The surface this binder covers is made of the end of a helix, a pair of glycine-containing loops, the strands beside them and part of another helix. It belongs to the sulfur relay protein TusB/DsrH from Gammaproteobacteria.

Here is the target: MSLVSEGTLHCLSASPGSPVARRLLTQVDGGQPVLLLGRAVILAAASHPDLPQWIASGAALYALEEDLQAYAVSEPGPGVTRASYADWVALSERYPTQTLWR

The binder is a nanobody, and it starts out as: QVQLVESGGGLVQAGGSLRLSCAASGFTASSHPMRWYRQAPGKEREWVAAILSARDNTYYADSVKGRFTISRDNAKNTVYLQMNSLKPEDTAVYYCNVRRRINKLGYTSYWGQGTQVTVSA

Structure prediction before any mutation:
Amino acid sequence: MSLVSEGTLHCLSASPGSPVARRLLTQVDGGQPVLLLGRAVILAAASHPDLPQWIASGAALYALEEDLQAYAVSEPGPGVTRASYADWVALSERYPTQTLWR
Amino acid sequence: QVQLVESGGGLVQAGGSLRLSCAASGFTASSHPMRWYRQAPGKEREWVAAILSARDNTYYADSVKGRFTISRDNAKNTVYLQMNSLKPEDTAVYYCNVRRRINKLGYTSYWGQGTQVTVSA
Repeated sequence: MSLVSEGTLHCLSASPGSPVARRLLTQVDGGQPVLLLGRAVILAAASHPDLPQWIASGAALYALEEDLQAYAVSEPGPGVTRASYADWVALSERYPTQTLWR
Repeated sequence: QVQLVESGGGLVQAGGSLRLSCAASGFTASSHPMRWYRQAPGKEREWVAAILSARDNTYYADSVKGRFTISRDNAKNTVYLQMNSLKPEDTAVYYCNVRRRINKLGYTSYWGQGTQVTVSA
């Protein structure tokens, strides 16, 4: 059971395929939010080979718009939500605990 | 109202097979990724398999790849997990899951009650 006020926002800034990213992938439940930051946003590319596994695992994927631009990810794949900084604030209010995976 | 009901669990000897069913109501199962998870006693719940909505692409955890097959019958609004070559390590309660978007930033997860699978040596 998932309650909005008791949830955690998982923030991933480690490279896709890194040991840190793999540990997070094994720990997310269906619907748990994962915000991709920094170089982690490369995972969001529609062609990225790891993206289908993350979608299949049930993670709710968000990617920070500013970082998508910085890493030239112009078309995030299906199942990835573009997130503005304002969206990040809204996620932080919805999920008051944040864990950084770097 | 979204509801998921799992069935088909039971006791089976190692090497045997079982087919689990997840009957969905309150939404169209073919329009959403559908997933199986399992939880063994004293362990964290783990993802097992998924079938995505477009083109019915399927994905599996490494521990079950080649032995389990997820499928969907759209006419019955039902997702299946065919489990072959079962091992004692597959013993767990198996759960069906769907995640539904409620707004741009929000998802709600729905889970069934689970069905017990016990694999004896």

Residues are numbered sequentially along each chain, without an antibody numbering scheme. Every structure and every change in binding is a computed prediction, and none has been confirmed by measurement.

At the outset, the nanobody's Arg35, Trp47, Ala50 and Tyr59 gather around the target's Ala56 at the helix end. Its Tyr37 and Arg99 reach the loops containing the target's Gly30 and Gly58. From the third binding loop, CDR3, Lys104 forms a salt bridge with the target's Asp87, and Leu105 lies against the target's Tyr62, Asp87 and Leu91. Each step modifies the best design so far.

Introduced into the starting design, T28S produces no net change in predicted binding. Position 28 is in the binder's CDR1, and neither threonine nor serine makes lasting contact with the target. Removing a methyl group away from the interface seems to matter little, and we keep Thr28.

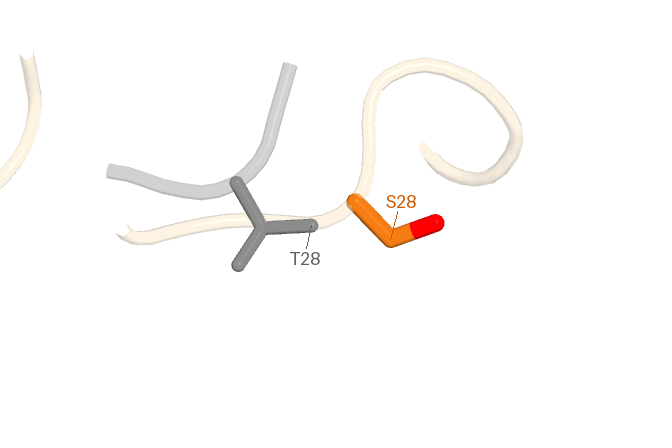
T28S is shown with no target residue near enough to draw, in the colours used for all close-ups: old side chain gray, new one orange and target residues blue. These views use one predicted model apiece and draw its polar contacts as dashes; the discussion ignores those that don't recur across predictions.

P33N, also in CDR1, is predicted to be favorable for binding. The proline has no steady contact, while the asparagine just brushes the target's Ile55. Elsewhere, the binder's Tyr37 settles against the target's Asp29. These small additions hardly explain the gain, although releasing proline's constraint on the backbone may help the binder seat itself. Asn33 is carried forward.

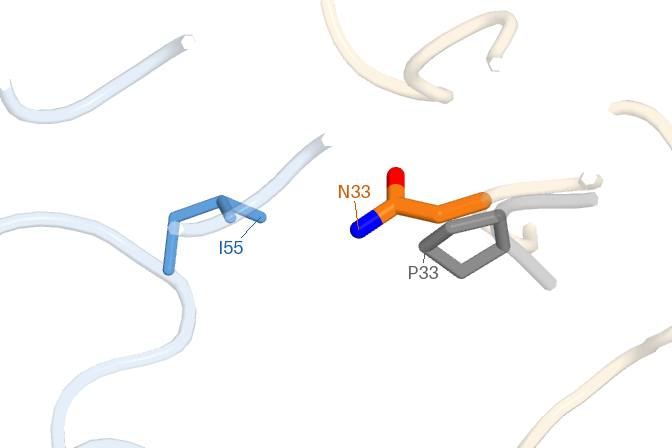
P33N is shown beside the target's Ile55.

If this binder is edited by Y59D and R99K, it is expected to bind much less strongly. Tyr59, in CDR2, rests against the target's Pro52 and Ala56. Arg99, in CDR3, hydrogen-bonds to the backbone of the target's Gly58 and Ala59 and leans on Ala60. The variant has no reliable bound arrangement, so we cannot inspect its contacts. Aspartate is a poor chemical match for a nonpolar patch, and lysine offers fewer hydrogen-bond donors than arginine. Either could be responsible, and we keep neither.

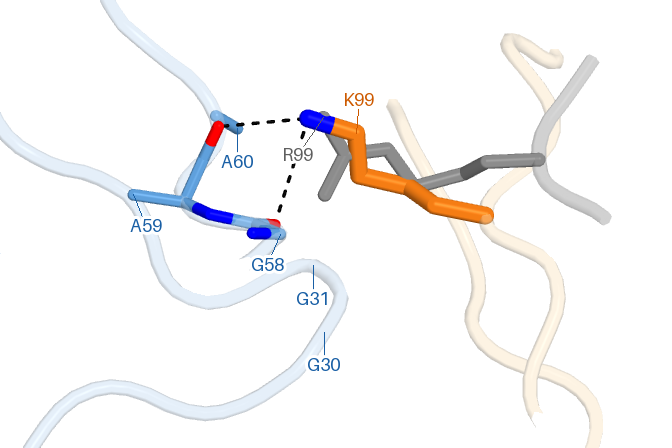
R99K is shown with the target's Gly30, Gly31, Gly58, Ala59 and Ala60.

Between the best design so far and the variant with R99I and Y107Q, the better predicted binder is the variant. Ile99 gives up the arginine's backbone hydrogen bonds and instead nestles against the target's Gly30, Gly31 and Gly58. Further along CDR3, Tyr107 had rested on the target's Ala60, and Gln107 now hydrogen-bonds to the backbone of Gly31. Glycines leave the main chain exposed, so a nonpolar group can lie close and an amide can find a partner. That may be why the pair works, though we cannot divide the credit. Both replacements stay.

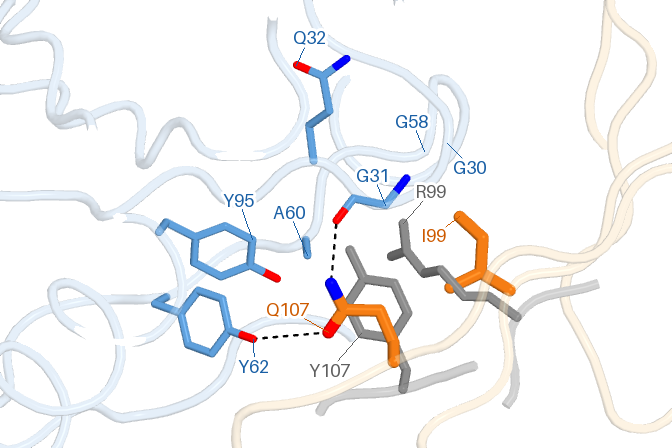
R99I and Y107Q are shown with the target's Gly30, Gly31, Gln32, Gly58, Ala60, Tyr62 and Tyr95.

R35Y greatly weakens modelled binding. Arg35, in CDR1, hydrogen-bonds to the backbone of the target's Ile55 and Ala56 and lies over Gly58. Tyrosine keeps the bond to Ile55 and touches Ala56 and Gly58, but loses the bond to Ala56. The binder's Trp47 also leaves the target's Gln53 and Ser57, and its Arg45 loses a salt bridge to Asp29. A new backbone hydrogen bond between the binder's Leu105 and the target's Arg94 does not compensate. A helix end exposes carbonyl oxygens, and arginine's positive, donor-rich tip probably serves them better than a lone hydroxyl. Arg35 remains.

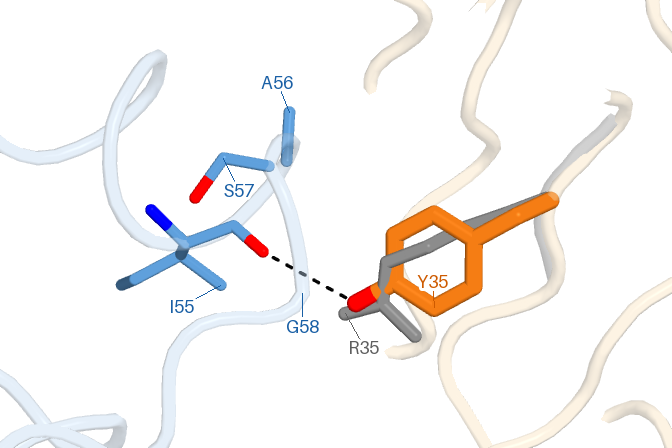
R35Y is shown with the target's Ile55, Ala56, Ser57 and Gly58.

If L105S is introduced, binding is predicted to weaken sharply. The binder's Leu105 makes a backbone hydrogen bond with the target's Tyr62 and fits its side chain against Tyr62, Asp87 and Leu91. With serine, no dependable complex emerges. Serine could in principle make the same backbone bond, so the likely loss is the nonpolar bulk against the target's aromatic ring and leucine. We keep Leu105.

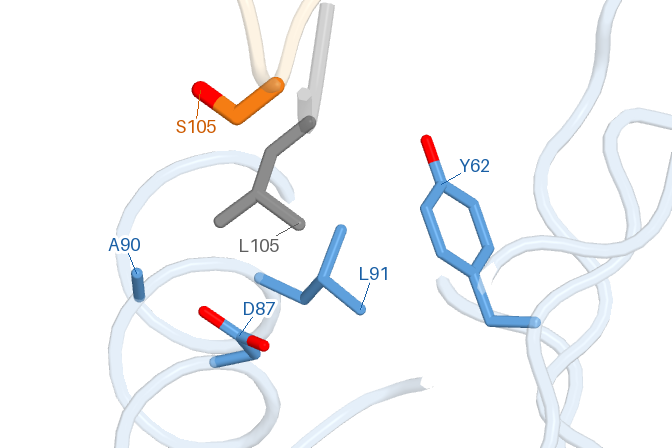
L105S is laid onto the earlier design's pose, with the target's Tyr62, Asp87, Ala90 and Leu91.

Introduced together, R35S and R101T produce a large loss in computed binding. Before the change, the binder's Arg35 holds the helix end, and Arg101 in CDR3 hydrogen-bonds to the target's Thr81. Afterward, the binder cannot be placed with confidence. Both new side chains are probably too short to reach the old partners. The result agrees with what we saw for tyrosine at 35, but it does not separate the two positions. Both arginines stay.

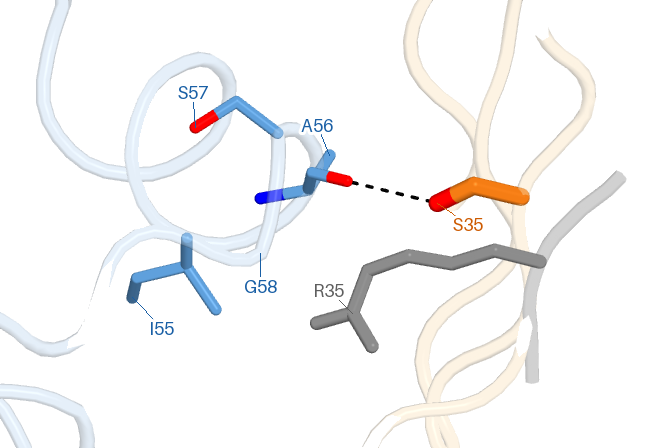
R35S is shown with the target's Ile55, Ala56, Ser57 and Gly58.

L105Q is predicted to be strongly unfavorable for binding. The leucine's contacts with the target's Tyr62, Asp87 and Leu91 give way to a complex too uncertain to interpret. Glutamine is much closer to leucine in size than serine is, yet it also fares badly. This suggests that the site needs nonpolar character as well as volume, and Leu105 stays.

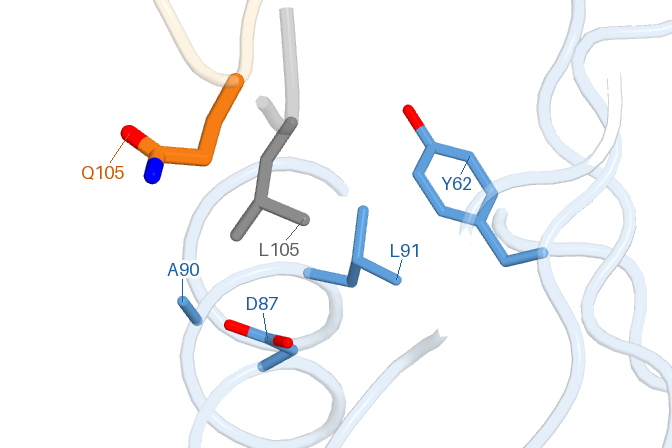
L105Q is laid onto the earlier design's pose, with the target's Tyr62, Asp87, Ala90 and Leu91.

With I99V and R101K, the binder is expected to hold the target more strongly. Valine stays against the target's Gly30 and Gly31 but no longer reaches Gly58. Lysine gives up the arginine's hydrogen bond to the target's Thr81 and only grazes that residue and Tyr62. So both edited positions make less contact. Meanwhile, the binder's Gln107 draws against the target's Gly31 and gains a hydrogen bond to Tyr95. Perhaps the smaller side chains let CDR3 settle more closely. We carry Val99 and Lys101 forward.

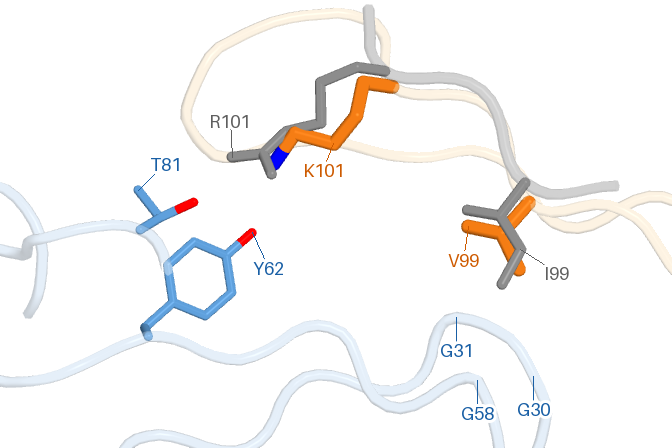
I99V and R101K are shown with the target's Gly30, Gly31, Gly58, Tyr62 and Thr81.

Of the best design so far and its S109G variant, the former is the better predicted binder by a wide margin. Ser109, late in CDR3, hydrogen-bonds to the backbone of the target's Gly30. Glycine loses that bond and has only a faint contact with the target's Ser2. The binder's Gln107 also loses its bond to Tyr95, and its Trp111 leaves Asp29. The serine may brace this whole stretch of the binder, which glycine would make more flexible. Ser109 is retained.

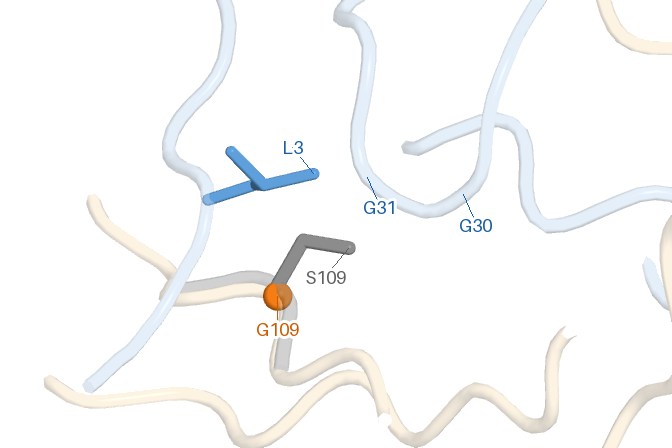
S109G is shown with the target's Leu3, Gly30 and Gly31.

I102R with N103S leaves modelled binding essentially unchanged. Neither original CDR3 residue has a steady contact with the target. Arg102 makes none either, and Ser103 merely skims the target's Arg94. This part of the loop appears to tolerate these replacements because it contributes little directly. We keep Ile102 and Asn103.

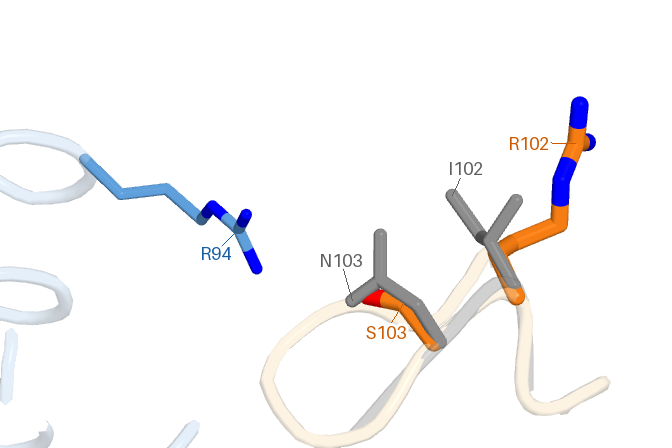
I102R and N103S are shown with the target's Arg94.

If K101R is introduced, predicted binding stays about the same. The binder's lysine only grazes the target's Tyr62 and Thr81, whereas arginine hydrogen-bonds to both. Those bonds bring no evident benefit, perhaps because water can satisfy the same groups. This step also reverses half of the I99V and R101K pair, which suggests that the earlier gain came mainly from valine. Lys101 stays.

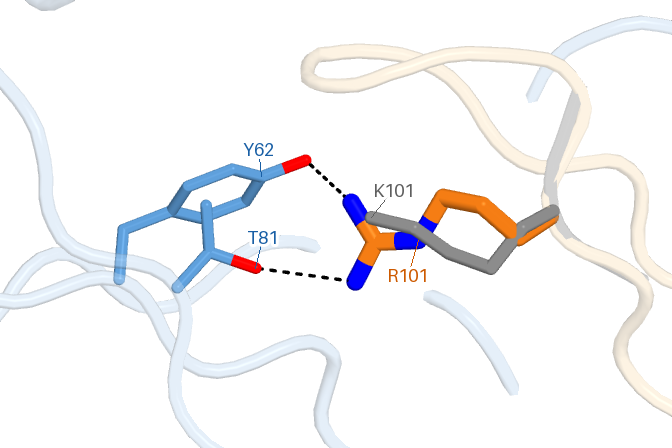
K101R is shown with the target's Tyr62 and Thr81.

Introduced into the best design so far, R35Q and Y59F produce a steep drop in computed binding. Phe59 preserves the tyrosine's contacts with the target's Pro52 and Ala56. Gln35, however, loses the arginine's hydrogen bonds to the Ile55 and Ala56 backbone and sits only loosely by Ala56 and Gly58. The contacts point toward position 35, where a shorter, neutral side chain seems unable to hold the helix end, although Y59F is not tested alone. Neither is kept.

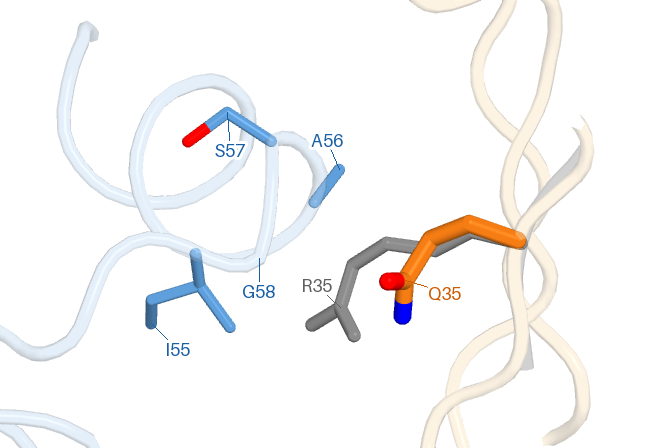
R35Q is shown with the target's Ile55, Ala56, Ser57 and Gly58.

The combination of N97R and I102F is predicted to be very unfavorable. Asn97, at the base of CDR3, lightly touches the target's Gly30, while arginine presses against it and bonds to its backbone. Phe102 brushes the target's Arg94, where isoleucine had no steady contact. But the binder's Tyr37 loses its own hydrogen bond to Gly30, and Val99 comes away from Gly30 and Gly31. The long arginine plausibly displaces its neighbours, though the phenylalanine may contribute. We discard both.

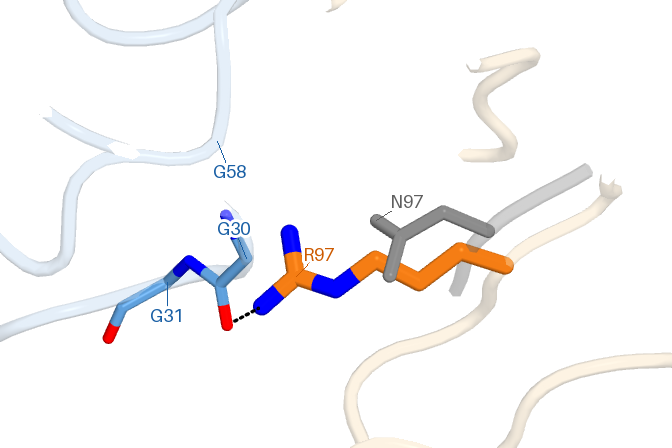
N97R is shown with the target's Gly30, Gly31 and Gly58.

If the binder is edited by R35A and A50I, it is expected to bind far less strongly. Arg35 bonds to the helix end, and Ala50 in CDR2 sits against the target's Ala56. The variant yields no trustworthy bound structure. Alanine cannot supply the arginine's hydrogen bonds, and isoleucine may crowd a spot where a methyl group already makes contact. We cannot tell these effects apart, and the original residues remain.

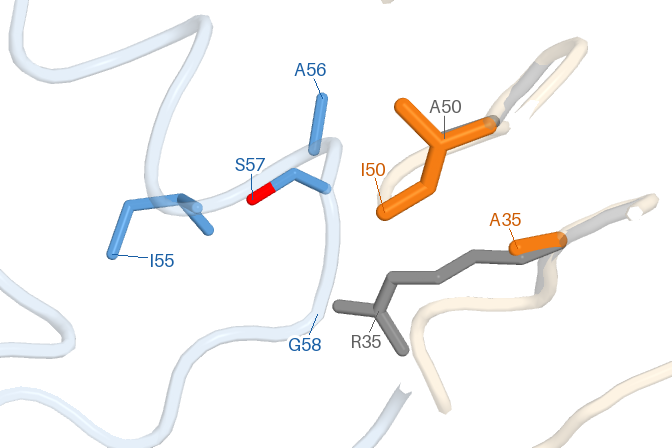
R35A and A50I are laid onto the earlier design's pose, with the target's Ile55, Ala56, Ser57 and Gly58.

Comparing the S109R variant with the best design so far, the prediction heavily favors the existing design. Like serine, the arginine hydrogen-bonds to the target's Gly30 backbone, and it adds contact with Gly30 and Gly31. The binder's Lys101 even gains a bond to Thr81. Yet its Gln107 loses contact with the target's Ala60 and its hydrogen bonds to Tyr62 and Tyr95. Taken with the glycine result, this suggests that position 109 must bond to the loop while leaving room for Gln107. Ser109 stays.

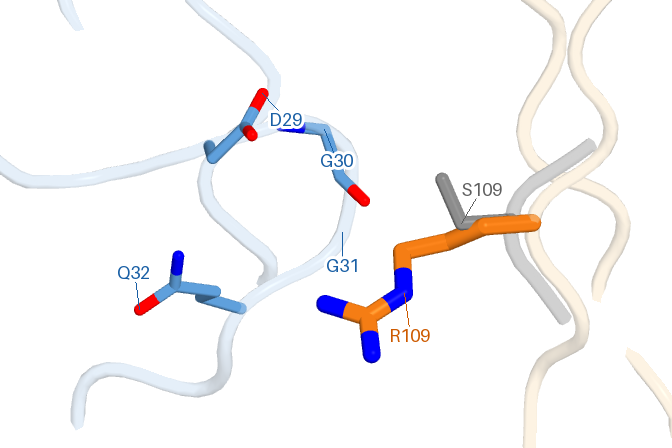
S109R is shown with the target's Asp29, Gly30, Gly31 and Gln32.

Y59D with L105M weakens predicted binding severely. The binder's Tyr59 had covered the target's Pro52 and Ala56, and its Leu105 had fitted against Tyr62, Asp87 and Leu91. No credible complex remains to examine. Methionine is nonpolar and might be a reasonable substitute for leucine, but Y59D also appeared in an earlier large loss, so we cannot judge methionine on its own. Neither replacement is kept.

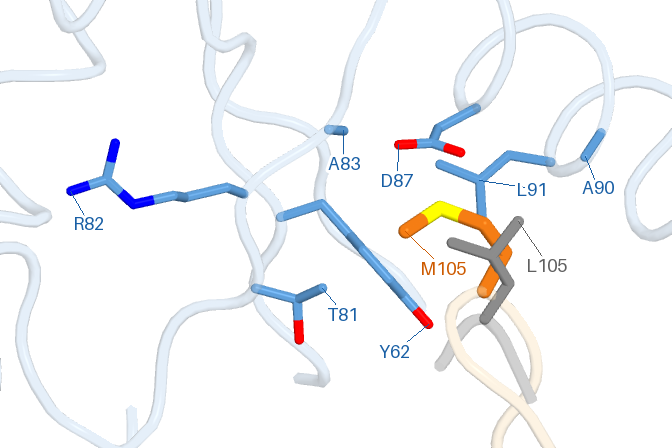
L105M is shown with the target's Tyr62, Thr81, Arg82, Ala83, Asp87, Ala90 and Leu91.

The best design overall carries P33N, R99V, R101K and Y107Q. It is predicted to bind far better than the starting nanobody, with moderate confidence in the modelled interface.

Its sequence is: QVQLVESGGGLVQAGGSLRLSCAASGFTASSHNMRWYRQAPGKEREWVAAILSARDNTYYADSVKGRFTISRDNAKNTVYLQMNSLKPEDTAVYYCNVVRKINKLGQTSYWGQGTQVTVSA

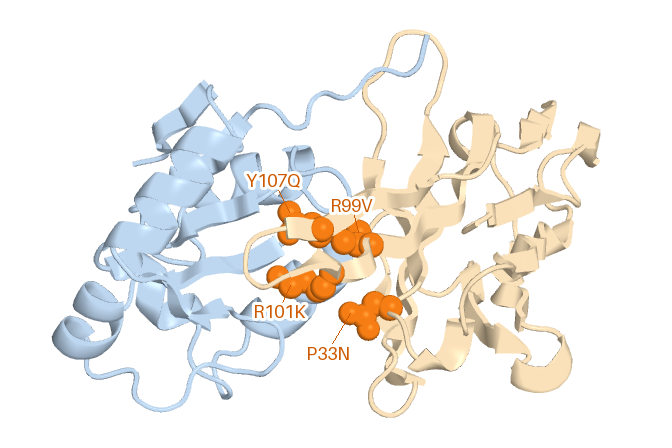
The whole final complex is shown with the target pale blue, the binder pale orange and the side chains that differ from the start as orange spheres.

So what does this target want from a binder? At the helix end around its Ile55 and Ala56, the predictions favor arginine at binder position 35, donating hydrogen bonds to the backbone. Every variant that replaces it does much worse, though only tyrosine is tried alone. Around it, the binder's Trp47, Ala50 and Tyr59 provide nonpolar cover. Against the target's Tyr62 and Leu91, the predictions favor leucine at 105, with the neighbouring Lys104 paired to the target's Asp87.

At the target's Gly30 and Gly31, they favor a close fit: a compact valine at binder position 99, a glutamine at 107 that also reaches the target's Tyr62 and Tyr95, and a small hydrogen-bonding serine at 109. The framework's Tyr37, Arg45 and Trp111 support that side. Position 101 accepts either lysine or arginine.

The predictions argue against polar side chains at 105, against glycine or arginine at 109 and, less certainly, against aspartate at 59 or arginine at 97. On this surface, a new contact is worth little if it dislodges the ones its neighbours already make.